# Changes to a minibinder against a calponin-homology domain

The target is a calponin-homology (CH) domain-containing protein from Euteleostomi.

Target sequence: MLLDWCRAKTRGYEHVDIQNFSSSWSDGMAFCALVHHFFPEAFDYSQLSPQDRRRNFEVAFSAAETHAECPQLLDVEDMVRMKEPDWKCVYTYIQEFYRCLVQKGLVKTKKS

Starting binder, 67 residues: SNAAEIVLIIKKLVHIVFIRMLRRIMKSKGKEGSPKLRKELIDQFVDIMLKLEELMEELGVDFDDDN

Predicted starting complex, target first:
Amino acid sequence: MLLDWCRAKTRGYEHVDIQNFSSSWSDGMAFCALVHHFFPEAFDYSQLSPQDRRRNFEVAFSAAETHAECPQLLDVEDMVRMKEPDWKCVYTYIQEFYRCLVQKGLVKTKKS
Amino acid sequence: SNAAEIVLIIKKLVHIVFIRMLRRIMKSKGKEGSPKLRKELIDQFVDIMLKLEELMEELGVDFDDDN
């Protein structure tokens, strides 16, 4: 469910093809695309590059904290150091991002 | 069904409590770089959340609507 939600929200974003909560998030572009979908004025997605992993994590986490009030639960240096992130860490972050969006009324749930 | 609603409430509370604990660990200078505790909390959070999602599916699939 959460994974399908991520795929739906990032449809059409260049460099992003979300298939899991690990390798699909390793270059930071998936985080950027997901955050940009909800906050397109926060940054210019077209200026990002998959090669600039540190910048991608910084841009995404900062924008999510500023605009969704989503705490930065993932450390940029940890993400950059790892070849691919721990899927449980990514899952936890995206769950919190989802909750923050629901709380702001940017995502609708079918049950109250 | 009341069971499904109760489980959803529990899931929401578990989510809030675990995120609060994670935020405290990341903000605490005395626990800065306590990656073992952070990892253990993340592991427990994910395990519990997935089990609750499975239970929600079973309760919805058990079909309160018939029969």

None of these binders has been made or assayed, so every structure and every effect on binding is a prediction.

## Round 1: Ile19His/Leu22Phe/Arg23Phe

All three changes lie in the binder's first helix. Ile19 rests against target Glu96, Leu22 grazes target Leu73 and Thr92, and Arg23 lies against target Pro71. The combination is predicted to impair binding, so the starting design remains the current lead.

His19 meets Pro71 and hydrogen-bonds to Glu96, while Phe22 contacts Thr92 and Phe23 contacts Pro71. Some contacts appear elsewhere, but binder His15 loses its own hydrogen bond to Glu96. The two histidines may compete for that carboxylate.

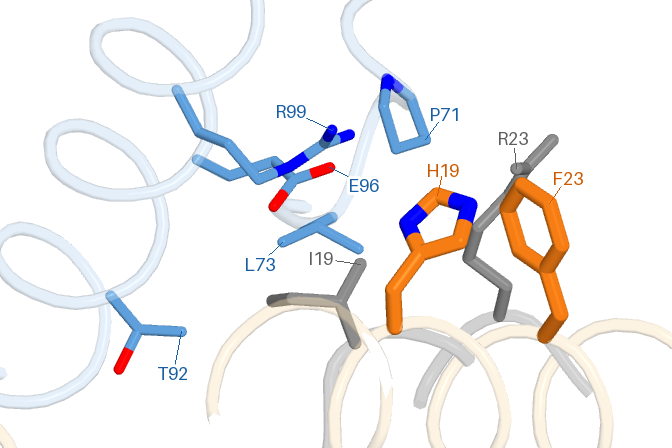
Ile19His and Arg23Phe near target Pro71, Leu73 and Glu96, with old side chains in gray, new ones in orange and target residues in blue. These views use one predicted model apiece and draw its polar contacts as dashes; the text counts only contacts that most of the models share.

## Round 2: Asp43Phe/Glu53Asp

In the binder's second helix, Asp43 forms a salt bridge with target Lys88, and Glu53 hydrogen-bonds to target Tyr91 and Gln95. Replacing both is predicted to destabilize the complex severely.

Phe43 lies against target Asp86 and Lys88 but cannot pair charges. Asp53, one methylene shorter than glutamate, only brushes Tyr91. Binder Leu50 also loses Tyr91, and binder Arg38 leaves the backbone of target Leu73 for target Asp78. The missing polar bonds probably matter, though the cost cannot be divided between the changes.

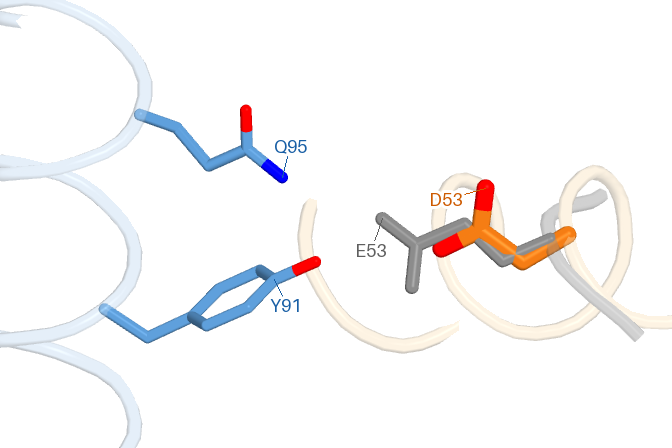
Glu53Asp beside target Tyr91 and Gln95.

## Round 3: Asp43Ile/Glu53Tyr

Isoleucine now replaces the binder's partner for target Lys88, and tyrosine its partner for target Tyr91 and Gln95. This pair is predicted to impair binding greatly.

The variant cannot be placed reliably on the target, so its contacts are unknown. Isoleucine cannot form the salt bridge, and a rigid ring may fit poorly where the flexible glutamate sits.

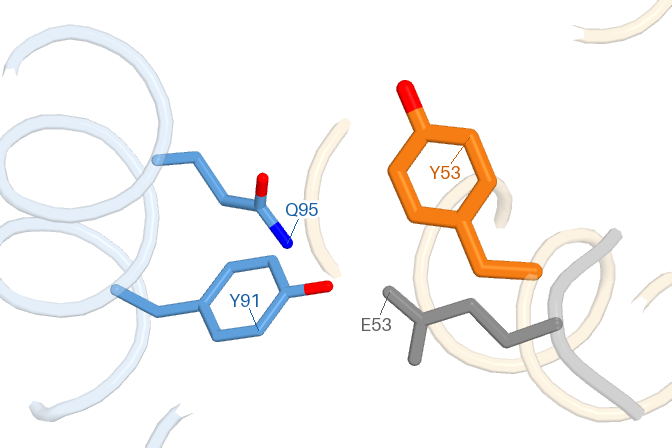
Glu53Tyr laid onto the earlier design's pose, next to target Tyr91 and Gln95.

## Round 4: Arg23Ala/Arg38Ala/Glu53Val

Binder Arg23 touches target Pro71, Arg38 in the second helix hydrogen-bonds to the backbone of target Leu73, and Glu53 bonds to target Tyr91 and Gln95. Shortening all three is predicted to destabilize the complex by a wide margin.

No dependable binding geometry emerges. Alanine and valine side chains cannot hydrogen-bond, so the variant plausibly loses several separate attachment points at once.

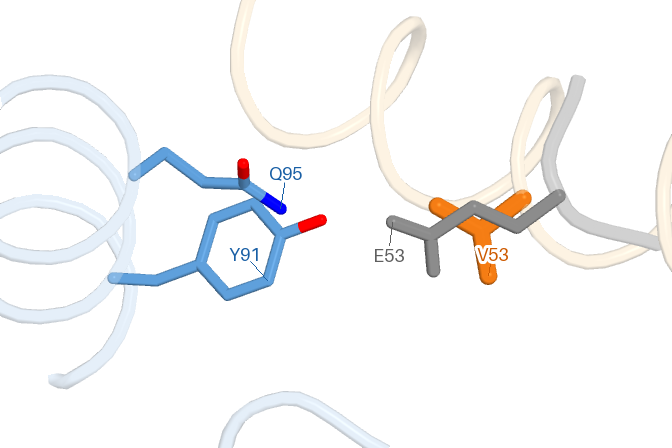
Glu53Val superimposed on the earlier design's pose, with target Tyr91 and Gln95.

## Round 5: Arg38Met/Phe45Val

Binder Arg38 holds the backbone of target Leu73, and Phe45, midway along the second helix, covers target Thr92 and Gln95. The changes are predicted to impair binding sharply, and the starting design is still the current lead.

The modelled placement is too uncertain to read. Methionine lacks arginine's hydrogen-bond donors and valine covers much less surface than a phenyl ring, so either could be responsible.

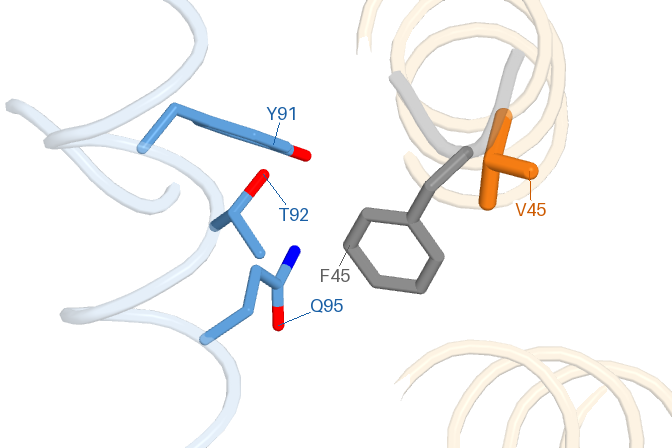
Phe45Val with target Tyr91, Thr92 and Gln95.

## Round 6: Ile19Asn/Lys39Ile

Binder Ile19 sits against target Glu96, while Lys39 in the second helix pairs with target Asp86. Together the replacements are predicted to destabilize the complex.

Asn19 hydrogen-bonds to Glu96, Ile39 finds no lasting partner, and binder Ile42 loses target Cys89, although some contacts form farther away. As in round 1, a polar bond at position 19 may be a poor exchange for nonpolar packing. The lost salt bridge is another possible cause.

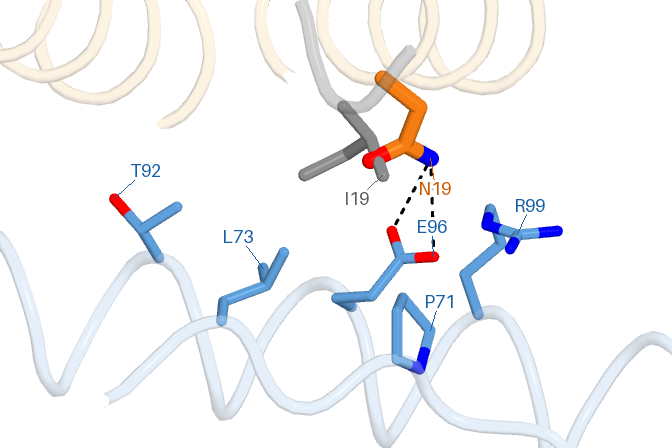
Ile19Asn among target Leu73, Thr92 and Glu96.

## Round 7: Phe63Tyr

Phe63, in the binder's C-terminal loop, has no consistent contact with the target. Adding a hydroxyl to its ring is predicted to improve binding, and this variant becomes the current lead.

Tyr63 nestles among target Met1, Leu2, Trp5 and Tyr98 and hydrogen-bonds to target Gln95. Binder Lys11 also bonds to Gln95, which binder Glu53 releases, and binder Leu8 gains target Thr109. Tyrosine seems to suit a hydrophobic pocket with a polar edge, where it may anchor the loop. As the only change, it accounts for the gain.

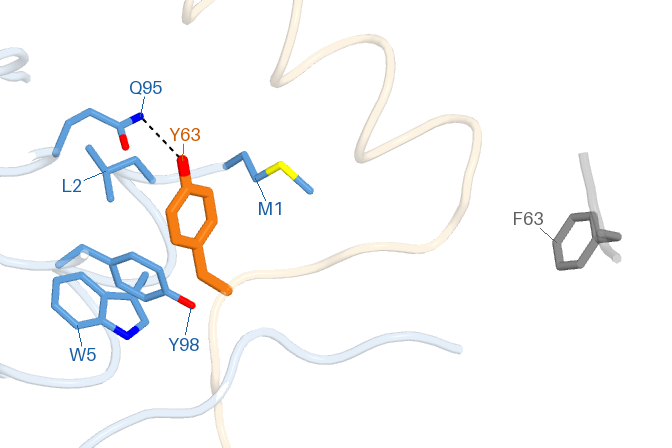
Phe63Tyr, with the old binder laid onto the new pose, among target Met1, Leu2, Trp5, Gln95 and Tyr98.

## Round 8: Ile19Gln/Tyr63Phe

In the current lead, Ile19 contacts target Leu73 and Glu96, and Tyr63 fills the pocket while bonding to target Gln95. The pair of changes is predicted to destabilize the complex greatly.

Phe63 keeps the pocket contacts but not the hydrogen bond. Gln19 bonds to Glu96 and gives up Leu73, and binder Lys11 and Arg38 lose their hydrogen bonds. Round 7 suggests that the missing hydroxyl explains part of the loss, and a polar residue at position 19 may add to it.

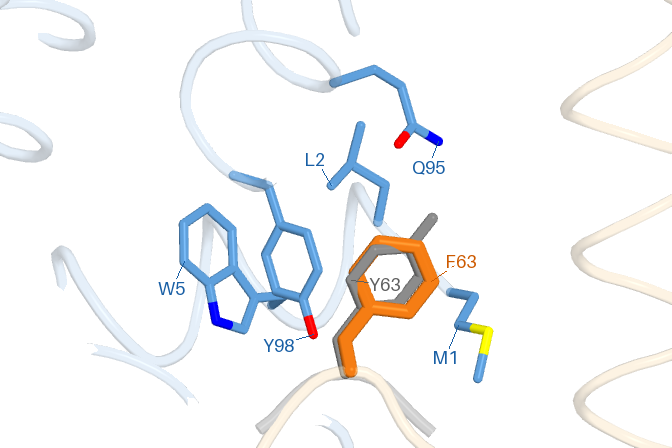
Tyr63Phe amid target Met1, Leu2, Trp5, Gln95 and Tyr98.

## Round 9: Leu8Met/Arg38Gln/Glu57Asp

Leu8 in the binder's first helix touches target Thr109. In the second helix, Arg38 bonds to the backbone of target Leu73 and Glu57 skims target Met1. This set is predicted to impair binding.

Met8 retains Thr109, but neither Gln38 nor Asp57 holds a contact. Binder Ile42 loses target Cys89, and binder Asp62 loses Met1. Glutamine may be too short to replace arginine, though its effect is not isolated.

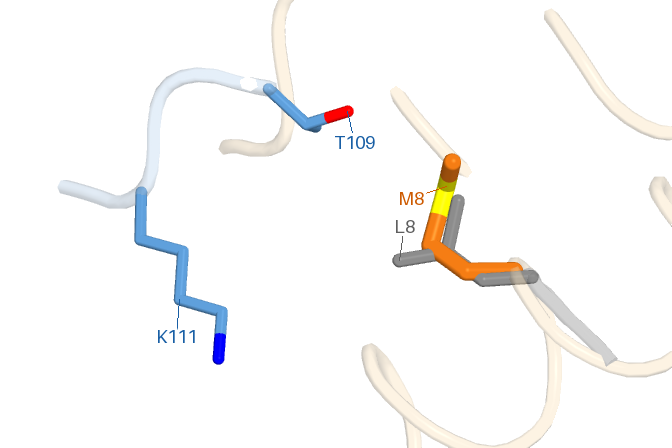
Leu8Met near target Thr109 and Lys111.

## Round 10: Lys12Asp/Glu57Tyr

Lys12 in the binder's first helix has no regular partner, and Glu57 makes only glancing contact with target Met1. The changes are predicted to stabilize the complex, and both join Tyr63 in the current lead.

Asp12 forms a salt bridge with target Arg99, and Tyr57 settles against Met1. Reversing the charge near an arginine may turn repulsion into attraction, while an aromatic ring offers methionine a nonpolar face. Either or both could supply the gain.

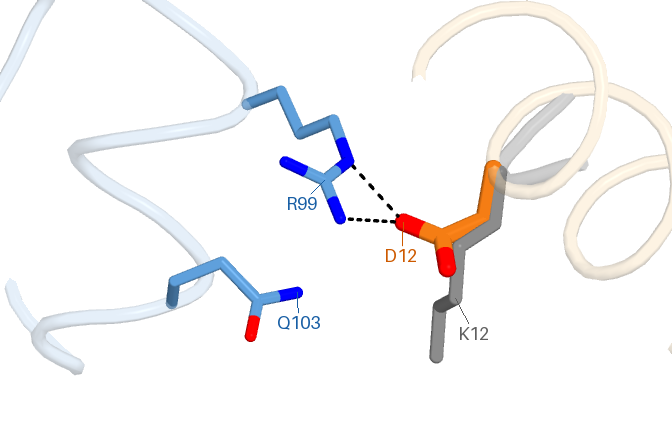
Lys12Asp with target Arg99 and Gln103.

## Round 11: Asp62Glu/Asp65Glu

In the binder's loop, Asp62 touches target Met1 and shares a backbone-to-backbone hydrogen bond with target Lys110, with which Asp65 forms a salt bridge. Lengthening both acids is predicted to leave binding about the same, and the current lead stands.

Glu62 preserves the backbone bond, and both glutamates lie against Lys110, without the salt bridge. Binder Asp66 loses its bond to target Lys9, while binder Glu5 and Leu8 gain packing against target Lys111. The gains and losses may cancel.

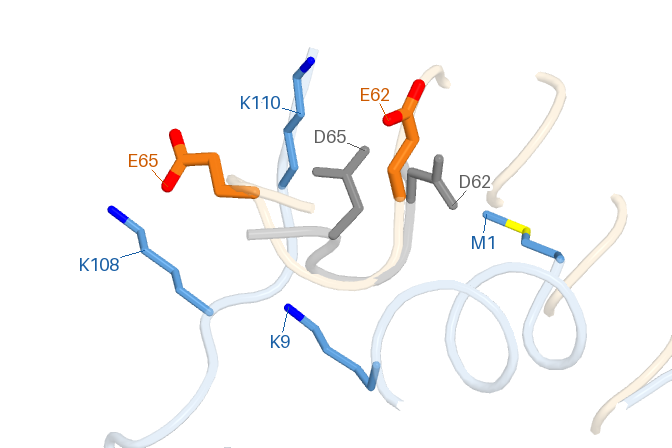
Asp62Glu and Asp65Glu near target Met1, Lys9, Lys108 and Lys110.

## Round 12: Tyr63Phe/Asp64Glu

Binder Tyr63 occupies its pocket and bonds to target Gln95. Its neighbor Asp64 makes backbone hydrogen bonds to target Trp5 and Tyr98, pairs with target Lys9 and touches target Val107. Changing both is predicted to destabilize the complex.

Phe63 stays in the pocket without bonding to Gln95, Glu64 keeps only Val107, and binder Asp66 lets go of Lys9. This stretch of loop probably needs a precise geometry that even similar side chains can upset.

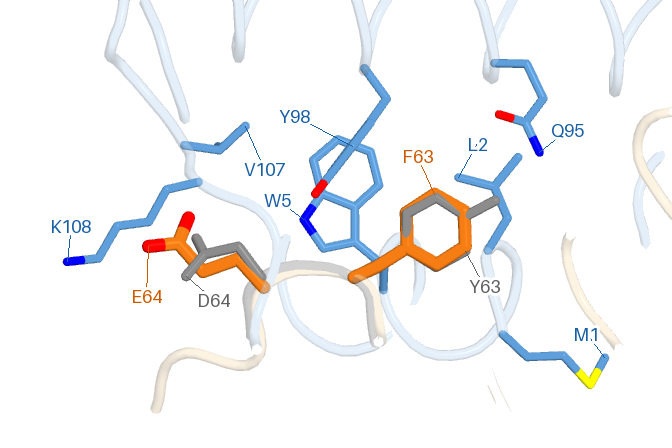
Tyr63Phe and Asp64Glu with target Trp5, Gln95, Tyr98 and Val107.

## Round 13: Lys39Arg

Binder Lys39 pairs with target Asp86 in the starting design but has no persistent contact in the current lead. Arginine here is predicted to make little difference to binding and is not kept.

Arg39 does not engage the target either, which likely explains why exchanging one positive side chain for another is neutral.

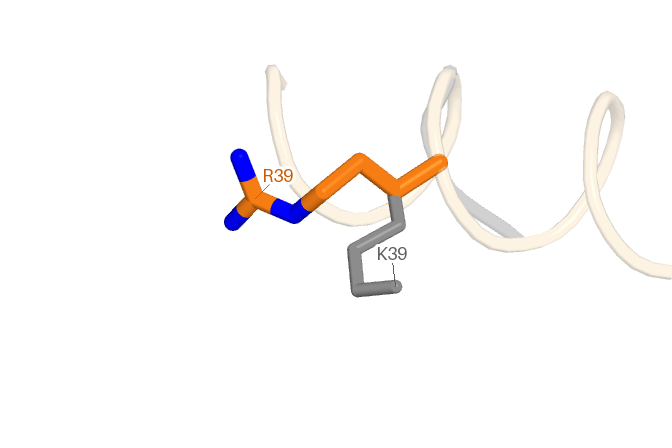
Lys39Arg, with no target residue near enough to draw.

## Round 14: Ile19Val

Binder Ile19 lies against target Leu73 and Glu96. With valine, the predicted stability of the complex is essentially unchanged, so the current lead keeps isoleucine.

Val19 reaches the same residues. A smaller branched, nonpolar side chain appears sufficient, whereas histidine, asparagine and glutamine here each belong to a variant that fares worse.

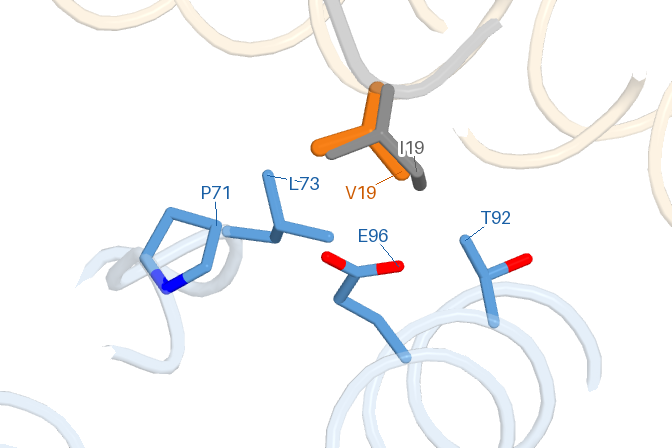
Ile19Val beside target Pro71, Leu73, Thr92 and Glu96.

## Round 15: His15Ile/Ile19Val/Asp62Glu

His15, in the binder's first helix, lies across target Gln95, Glu96 and Arg99 and hydrogen-bonds to Glu96. Ile19 contacts target Leu73 and Glu96, and Asp62 touches target Met1 and bonds to the backbone of target Lys110. The three changes are predicted to improve binding, and all pass into the current lead.

Ile15 covers the same residues without the hydrogen bond, Val19 keeps its contacts, and Glu62 retains the backbone bond. Binder Ile16, Phe45 and Met49 gain contact with target Arg99, Tyr91 and Gln95 respectively, although the Asp12 salt bridge disappears.

Closer packing against the carbon portions of the target's polar side chains may outweigh the lost bonds. His15Ile is the likeliest contributor, since the other changes appear in neutral variants, but it is not tested alone.

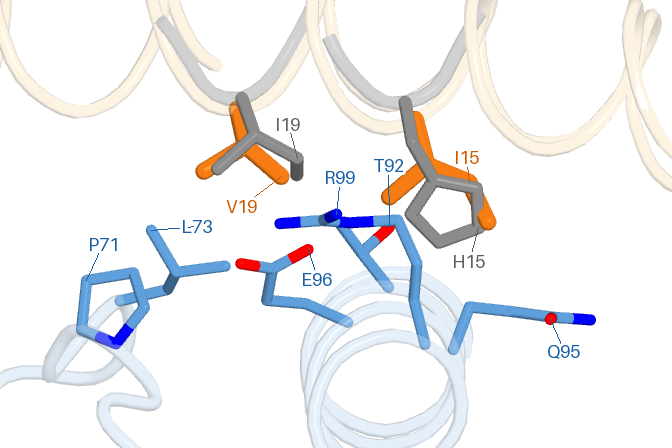
His15Ile and Ile19Val near target Leu73, Gln95, Glu96 and Arg99.

## Round 16: Glu5Asp/Val61Ile

Glu5, early in the binder's first helix, forms a salt bridge with target Lys111, and loop residue Val61 lightly brushes target Thr109 and Lys110. The pair is predicted neither to improve nor to impair binding appreciably, and is not carried forward.

Asp5 maintains the salt bridge, Ile61 makes only faint contacts, and binder Ala4 now meets Lys111. Preserving the charge and the nonpolar character seems enough at these positions.

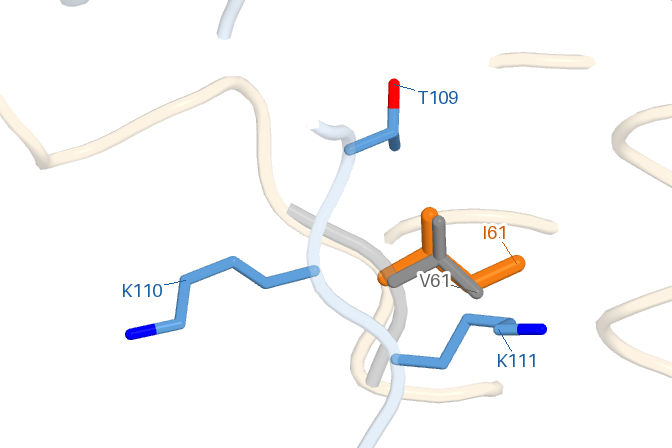
Val61Ile alongside target Thr109, Lys110 and Lys111.

## Final design: Lys12Asp/His15Ile/Ile19Val/Glu57Tyr/Asp62Glu/Phe63Tyr

The best design comes from round 15. It is predicted to bind far better than the starting design, with a confidently modelled interface.

Final sequence: SNAAEIVLIIKDLVIIVFVRMLRRIMKSKGKEGSPKLRKELIDQFVDIMLKLEELMYELGVEYDDDN

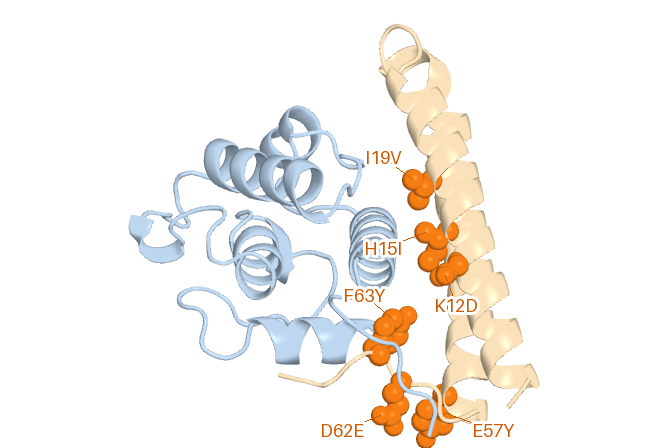
The whole final complex, with the target in pale blue, the binder in pale orange and side chains that differ from the start as orange spheres.

## What this target wants from a binder

The predictions favor a nonpolar face against the target helix spanning Trp87 to Arg99. Binder Ile42, Phe45, Val46, Met49 and Leu50 supply it from the second helix, and Ile15, Ile16 and isoleucine or valine at position 19 from the first.

Around that face, they favor keeping binder Arg38 for the backbone of target Leu73, Asp43 for target Lys88 and the full-length Glu53 for target Tyr91, although this evidence comes from combined changes. In the loop, they favor tyrosine at position 63, with its ring beside target Trp5 and Tyr98 and its hydroxyl bonded to Gln95, followed by aspartate at 64. Asp12 and Tyr57 help as a pair, but neither has a steady contact in the final complex.

Binder positions 5, 39, 61, 62 and 65 tolerate similar side chains. The predictions disfavor variants that put a polar residue at 19, shrink Phe45, remove the Tyr63 hydroxyl, or replace the charged residues at 38, 43, 53 or 64.